# Fitting a minibinder to a WD40 repeat protein

The surface this binder covers is a set of largely hydrophobic strands, with exposed backbone edges and several acidic residues in the adjoining loops. It belongs to a WD40 repeat domain-containing protein from Phaeodactylibacter sp., and the sequence used here may be a single domain of it.

Target: MPAYLLGGIEGNVVLVGADNKRTLLGQHQDIVVHVSFFKKDQFAISSSMDAVHKIWDLRTHQLAATIYLFSEDEGYVITTPDGRFDGNANGFEYILLHR

Starting minibinder, 94 residues: KIKPEFDPENGIAQVGFVDDDDDDFTEEDLIKYIRKMARLYKKFMPDKDKTRLRSLRKQLRKAKSEDEKIKIRKEFFEIMAKIHERINKELAKQ

Predicted starting complex, target first:
């Protein structure tokens, strides 16, 4: 059985592995409306109704980044779990591309 | 593709992948994907649905019986399944 993701009304983001084991990756403060794997099965994205997007590293089961999009298509803000707050594309790209 | 399935604890299971043969997938590509999906949810999830979904969340927090919780989660699933179906049809045109 392939791995899949759960997102829902309580804001939980859950990985169900191929062994049917459930792992809570984390939680949004609002309803999760979209989940997807990306970079094959190395990362997941979760999107909530409050326009907050989270990137999960599926090898470590840890939050890799939080992304806030502005409505004007001009930019985005990325935060990391260590408390950094910037739109630094190099840092975020490094996390996504280094596997 | 979004393939919704009812989950009694969370309401919706989703299975989906970004194209996995893209070795040069960049942060810009990720942001474009997220903006594309945000546009689709804005187009196919009207304010009436958002209001109902948030009301269901408040009801779930107050629910005392499992029967009530299951009803709330089923309605949540049904609303989201229709939204996901509309998005899938739009994606199939591309």
């Amino acid at each position: 059985m392939p791995a899949y993701l759960l997102g829902g009304i309580e804001g939980n983001v859950v990985l169900v592995g191929a062994d049917n084991k459930r792992t809570l990756l984390g939680q949004h403060q609002d309803i999760v409306v979209h989940v997807s794997f990306f970079k094959k099965d190395q990362f997941a994205i979760s999107s909530s109704m409050d326009a907050v997007h989270k990137i999960w590293d599926l090898r470590t089961h840890q939050l890799a980044a939080t992304i806030y999009l502005f409505s004007e298509d001009e930019g985005y803000v990325i935060t990391t779990p260590d408390g950094r707050f910037d739109g630094n594309a190099n840092g975020f790209e490094y996390i996504l591309l280094h596997r | 593709k979004i393939k919704p399935e009812f989950d009694p604890e969370n309401g919706i299971a989703q299975v989906g992948f970004v194209d996995d043969d893209d070795d040069d997938f960049t942060e810009e590509d990720l942001i474009k994907y997220i903006r594309k999906m945000a546009r689709l949810y804005k187009k196919f999830m009207p304010d009436k649905d958002k209001t109902r979904l948030r009301s269901l969340r408040k009801q779930l927090r107050k629910a005392k019986s499992e029967d009530e919780k299951i009803k709330i989660r089923k309605e949540f699933f049904e609303i989201m399944a229709k939204i996901h179906e509309r998005i899938n049809k739009e994606l199939a045109k591309q």

All structures and effects on binding described here are computed predictions, not laboratory measurements. Each round mutates the binder's parent sequence, meaning the best design so far.

## Round 1: Q14W/F25I/M45Q/R57A

Binder Gln14 hydrogen-bonds to the target's Val35 backbone, Phe25 touches target Phe38, Met45 meets target Val33 and Met49, and Arg57 forms a salt bridge with target Asp30. True or false: these mutations weaken binding.

Result: True, predicted binding weakens, so the parent sequence stays. Ala57 loses the bridge and the hydrogen bonds to the target's Ile9 and Gln29 backbones, while Gln45 makes little contact. These losses may add up, though none is tested alone.

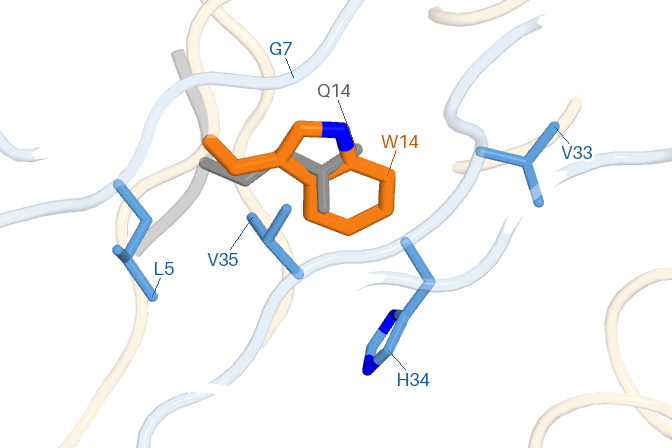
Q14W near target Leu5, His34 and Val35, with the old side chain gray, the new one orange and target residues blue. Dashes in these pictures mark polar contacts in a single prediction; some don't hold up in repeat predictions, and the text doesn't count them.

## Round 2: L30I/I31M

In the binder's first helix, Leu30 rests against target Phe38, and Ile31 against target Ile67, Leu69 and Tyr76. Is this pair likely to reinforce the interaction?

Result: No, it is predicted to stay as it is. Met31 loses target Leu69, but both replacements remain hydrophobic and probably do similar work.

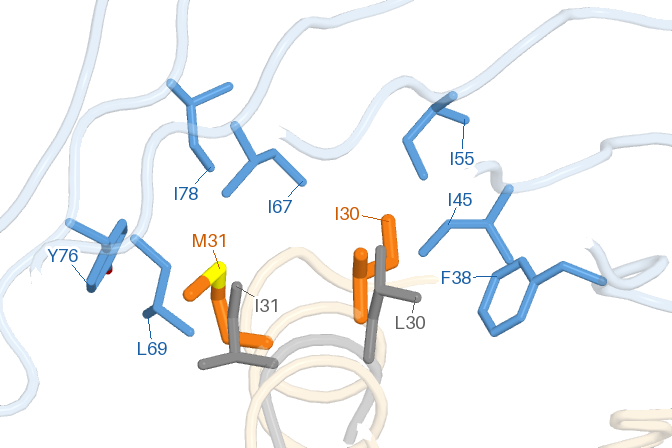
L30I/I31M among target Phe38, Ile67, Leu69 and Tyr76.

## Round 3: V15E/F17D/L30I/Y41Q

Binder Val15, Phe17 and Leu30 touch target Tyr4, Phe37 and Phe38 respectively, while Tyr41 hydrogen-bonds to target Val33 and His34. Could these mutations tighten the binder's hold?

Result: No, modelled binding stays level. Asp17 makes little contact and Gln41 loses target His34. Gln41 still bonds to the target's Val33 backbone, and binder Met37 now reaches the histidine, perhaps compensating.

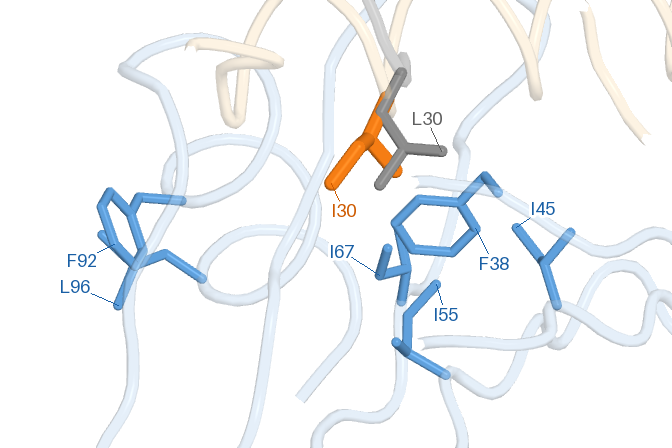
L30I beside target Phe38, Ile45 and Ile55.

## Round 4: E9R/Q14L/R57H/L60M

Binder Glu9 and Arg57 pair with target Arg22 and Asp30 respectively. Binder Gln14 bonds to target Leu5 and Val35, and Leu60 touches target Ile9 and Glu10. True or false: this set would raise affinity.

Result: False; computed affinity stays level. The salt bridges and position 14's hydrogen bonds disappear, and the contacts do not explain why this is tolerated.

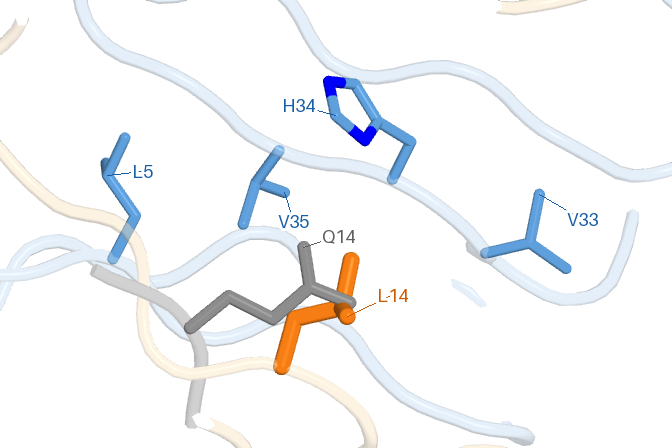
Q14L near target Leu5, His34 and Val35.

## Round 5: I12L/L30W/L53W/R54M

Binder Ile12 grazes target Leu6 and Gly7, and Leu30 meets target Phe38. Binder Leu53 and Arg54 touch target Met49, with the arginine also bridging to target Asp30. Which label fits: beneficial, detrimental or neutral?

Result: Detrimental, by prediction. Leu12 gains a backbone hydrogen bond and the tryptophans reach more of the target, but Met54 disengages, and binder Glu27 and Ile31 lose target Tyr76 and Leu69 respectively. Bulk at position 30 may unseat the first helix.

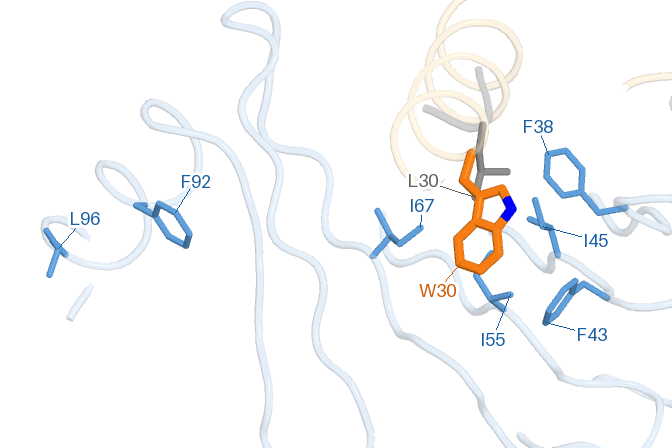
L30W among target Phe38, Ile55 and Ile67.

## Round 6: I12Y/A13V/L30K/R35K

Binder Ile12 skims target Gly7, while Ala13, Leu30 and Arg35 contact target Tyr4, Phe38 and Leu69 respectively. Do these mutations reduce binding?

Result: No, binding is expected to hold. Lys35 gains a salt bridge with target Glu74, but binder Glu9 loses its bridge to target Arg22, possibly an even trade. Tyr12 makes only faint contact.

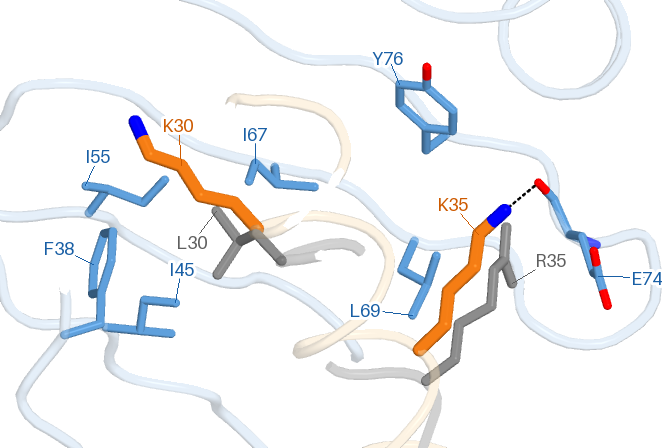
L30K/R35K near target Phe38, Ile55, Leu69 and Glu74.

## Round 7: L30F/M45Y

Binder Leu30 lies against target Phe38, and the loop residue Met45 against target Val33 and Met49. True or false: this pair makes a weaker binder.

Result: True, it is predicted to be weaker. Tyr45 keeps the same partners and Phe30 adds target Ile55, but binder Ile31 loses target Leu69. As with tryptophan, a ring at position 30 may fit poorly, although M45Y could share the blame.

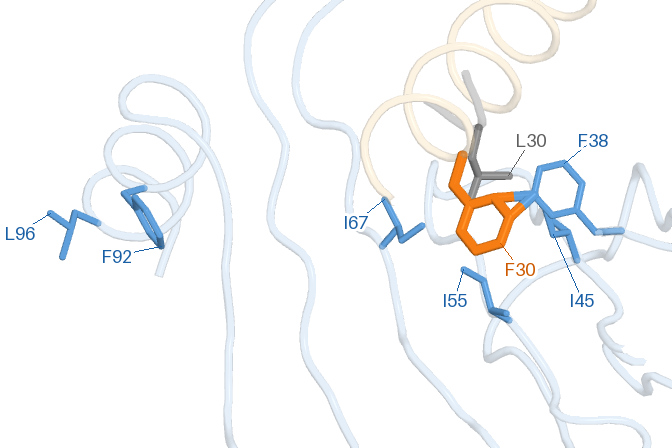
L30F beside target Phe38, Ile45 and Ile55.

## Round 8: F17L/R57K

Binder Phe17 leans on target Phe37, and Arg57, in the second helix, pairs with target Asp30. Are these changes likely to strengthen the interaction?

Result: No, the modelled interaction is about as strong as before. Leu17 keeps the hydrophobic contact and Lys57 the salt bridge, so the chemistry seems largely preserved.

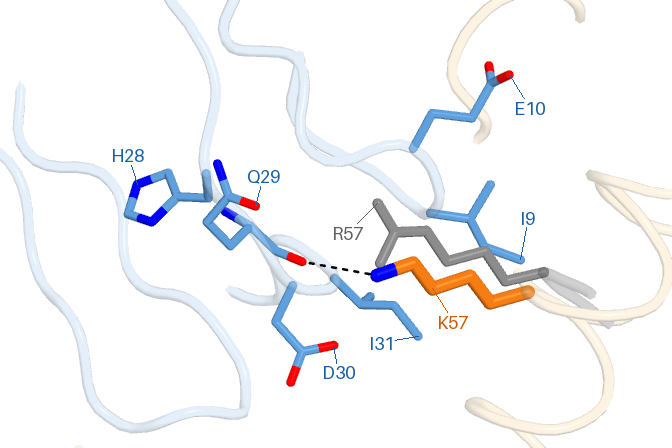
R57K near target Ile9, Gln29, Asp30 and Ile31.

## Round 9: F17L/R54F

Binder Phe17 contacts target Phe37, while Arg54 touches target Met49 and bridges to target Asp30. Could this pair boost binding?

Result: No, predicted binding stays level. Phe54 retains target Met49 without the salt bridge, suggesting that this charge is dispensable.

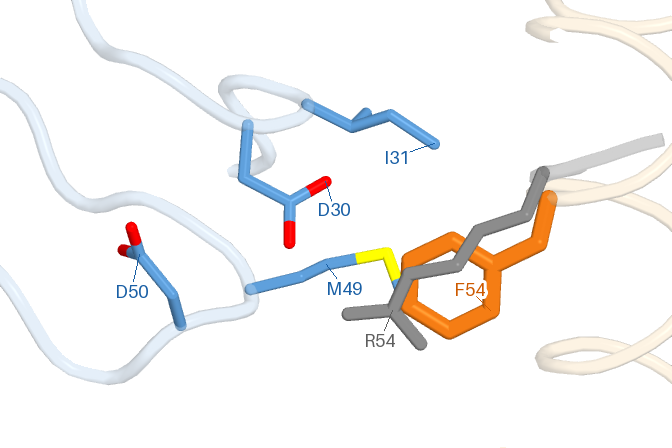
R54F beside target Asp30 and Met49.

## Round 10: Q14F/E27V/Y33N/K50R

Binder Gln14, Glu27 and Tyr33 hydrogen-bond to target Val35, Tyr76 and His34 respectively, and Lys50 touches target Met49. True or false: these mutations would boost affinity.

Result: False; expected affinity barely shifts. Asn33 disengages, while Phe14 spreads onto target Gly7 and Val33, and Val27 reaches target Phe92. New nonpolar contact may offset the lost hydrogen bonds.

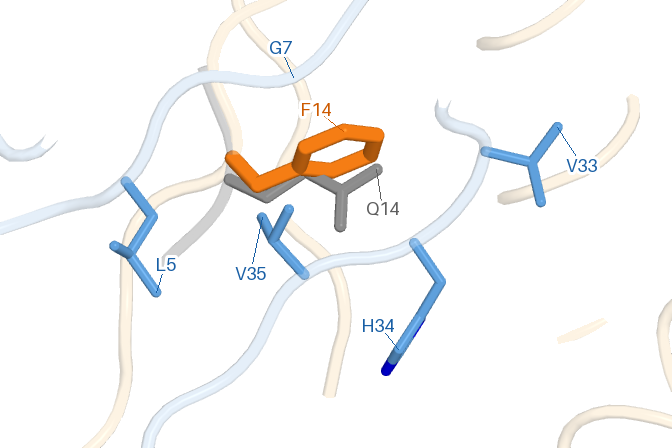
Q14F among target Gly7, Val33, His34 and Val35.

## Round 11: I2L/F17T/L30G/R35K

Binder Ile2, Phe17, Leu30 and Arg35 sit against target His34, Phe37, Phe38 and Leu69 respectively. Would you call this set beneficial, detrimental or neutral?

Result: Neutral, as computed. Leu2 and Lys35 keep those partners, whereas Thr17 and Gly30 hardly reach theirs. Position 30 apparently tolerates losing its side chain better than gaining a ring.

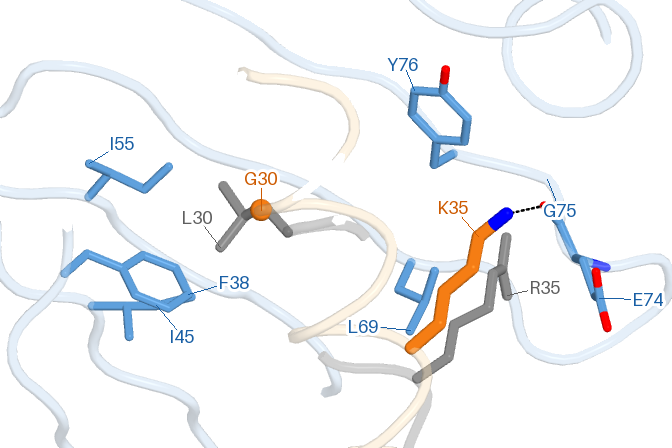
L30G/R35K near target Phe38, Leu69 and Glu74.

## Round 12: F17E/R57K

Binder Phe17 meets target Phe37 from a loop, and Arg57 bridges to target Asp30. Does this pair reduce binding?

Result: No, modelled binding holds. Lys57 preserves the bridge and Glu17 only brushes the target, so the original ring probably contributes little.

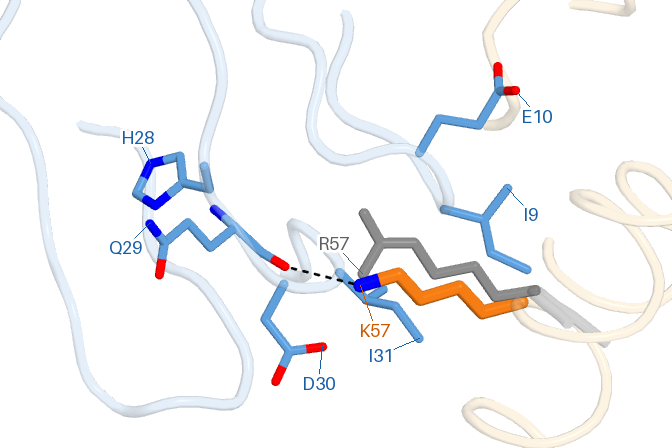
R57K beside target Gln29, Asp30 and Ile31.

## Round 13: N10Y/I12F

The parent sequence is still the starting design. Its loop residue Asn10 and strand residue Ile12 make only glancing contact around target Leu6 and Gly7. True or false: these mutations weaken binding.

Result: False, predicted binding strengthens, and this design becomes the parent sequence. Tyr10 lies across target Leu6, Asn12 and Val14. Phe12 covers target Gly7, Val32 and Val33 and forms a backbone hydrogen bond with the glycine. The rings plausibly bury underused surface, where glycine's lack of a side chain leaves room, but neither mutation is tested alone.

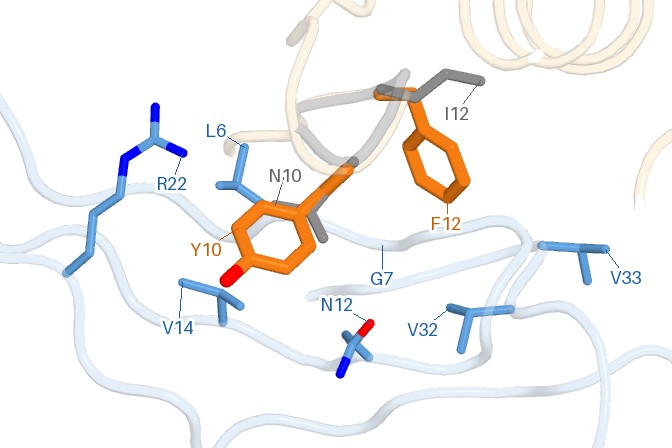
N10Y/I12F among target Leu6, Gly7, Val14, Val32 and Val33.

## Round 14: A13R/E27V

In the new parent sequence, Ala13 touches target Tyr4, and Glu27 lies against target Phe92, near the like-charged target Glu93. Is this pair likely to reinforce the interaction?

Result: No, it is predicted to change little, and neither mutation is kept. Arg13 hydrogen-bonds to target Tyr4 but approaches the positive target Arg22, while Val27 makes little contact. One repulsion may simply replace another.

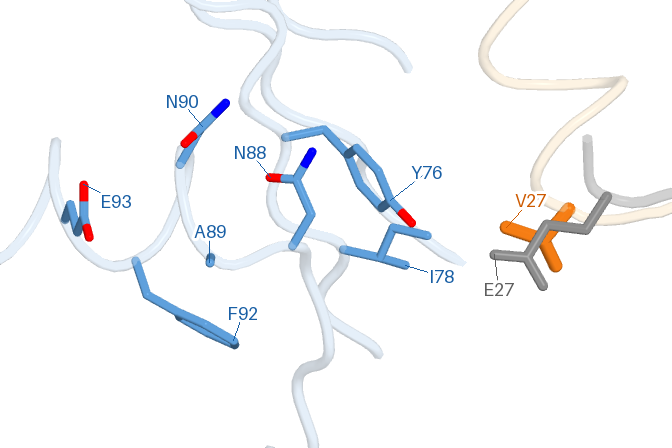
E27V near target Ile78, Phe92 and Glu93.

## Round 15: A13E/Q14V/L53F/F76L

Binder Ala13 touches target Tyr4, Gln14 bonds to target Leu5 and Val35, and Leu53 meets target Met49. In the binder's third helix, Phe76 covers target Gly8, Ile9 and Ile31. Could these mutations strengthen the binder's grip?

Result: No, computed binding falls, and the set is dropped. Glu13 and Phe53 add contacts, but Val14 loses its hydrogen bonds and Leu76 retains only target Ile9. Since round 4 tolerates losing those bonds, the smaller side chain at position 76 is a plausible contributor.

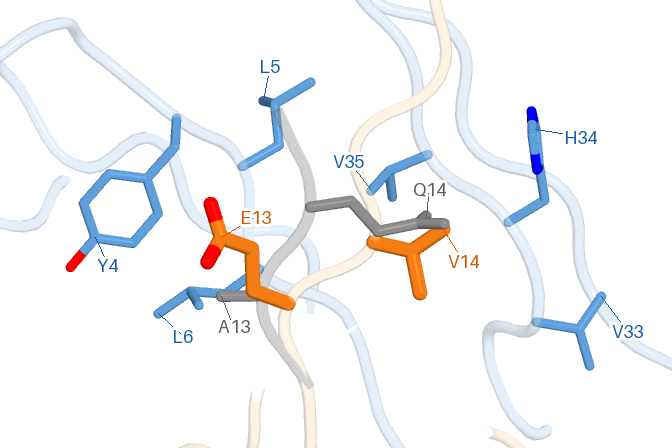
A13E/Q14V beside target Tyr4, Leu5, Leu6 and Val35.

## Round 16: G16N/F17R/R57K/L60M

Binder Gly16 bonds through its backbone to target Ser36 and Phe37, and Phe17 touches target Phe37 and Lys40. Binder Arg57 pairs with target Asp30, and Leu60 meets target Glu10. True or false: this set would boost affinity.

Result: True, predicted affinity rises, and the whole set joins the parent sequence. Asn16 keeps the backbone bonds and adds a hydrogen bond to the target's Val35 backbone. Arg17 retains target Phe37 and bridges to target Asp41. Lys57 keeps its bridge, and Met60 adds target Ile9. Because R57K and L60M also appear in neutral rounds, the new polar contacts are the likelier cause, though they are not isolated.

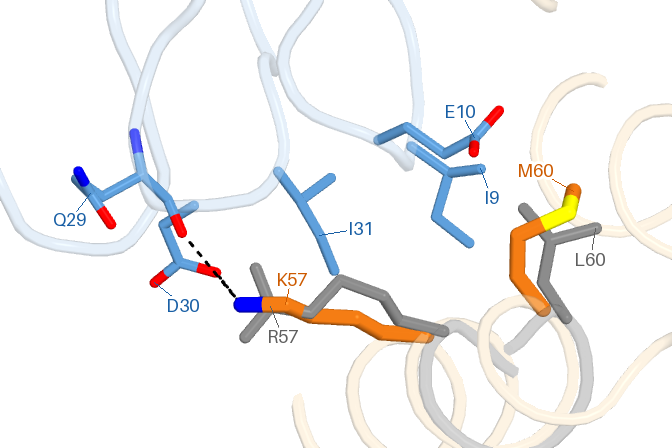
R57K/L60M near target Ile9, Glu10 and Asp30.

## Round 17: D20T/I34V

Binder Asp20 grazes target Lys39 and Lys40, while Ile34 nestles against target Ile45, His53 and Leu69. Is this pair beneficial, detrimental or neutral?

Result: Neutral in the prediction, so the parent sequence stands. Thr20 remains peripheral, and Val34 loses target Ile45 but keeps its other partners, which apparently suffice.

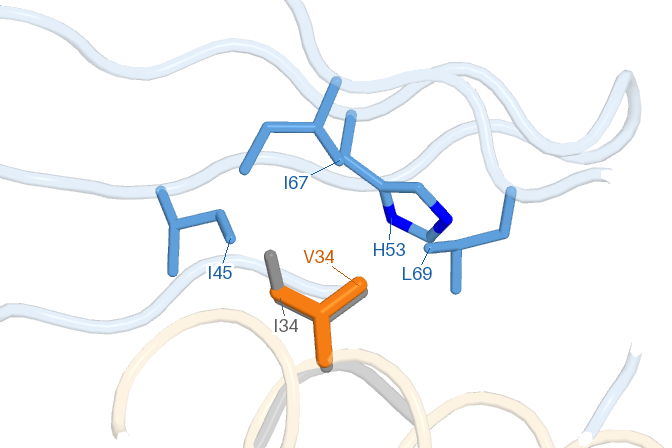
I34V among target Ile45, His53 and Leu69.

## The resulting design: N10Y/I12F/G16N/F17R/R57K/L60M

The best design overall: KIKPEFDPEYGFAQVNRVDDDDDDFTEEDLIKYIRKMARLYKKFMPDKDKTRLRSLKKQMRKAKSEDEKIKIRKEFFEIMAKIHERINKELAKQ

It is predicted to bind far better than the starting design, and its interface is modelled with confidence.

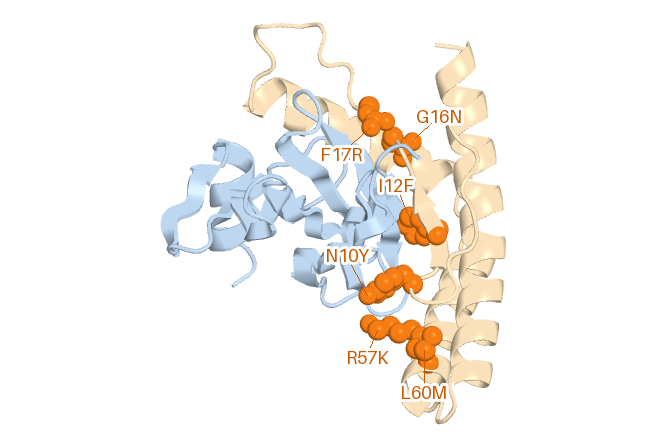
The final complex, with the target pale blue, the binder pale orange and side chains that differ from the start as orange spheres.

## What this target wants from a binder

The predictions favor an extended segment whose backbone, at binder positions 12, 14, 16 and 18, hydrogen-bonds to the target's strands at Gly7, Leu5 and Phe37. Both gains involve this stretch. Tyrosine at binder position 10 together with phenylalanine at 12 covers the patch around target Leu6, Gly7 and Val32; tyrosine at 12, in a different combination, brings no gain. Asparagine at 16 and arginine at 17, introduced alongside Lys57 and Met60, offer a hydrogen bond to exposed target backbone and a positive charge for target Asp41.

The helices supply the rest. The favored design keeps hydrophobic side chains at binder positions 30, 31 and 34 against target Phe38, Tyr76 and Leu69, tyrosine at 41 beside target Val33, and phenylalanine at 76 over target Ile9 and Ile31. Basic residues at binder positions 54, 57 and 73 meet target Asp30 and Glu10, although the bridge from either 54 or 57 can be lost without a predicted cost.

The predictions argue against aromatic bulk at binder position 30 and, more tentatively, against alanine at 57, replacing Met45, enlarging Leu53 or shrinking Phe76, all of which appear only in combinations. They favor engaging underused surface while preserving the existing fit.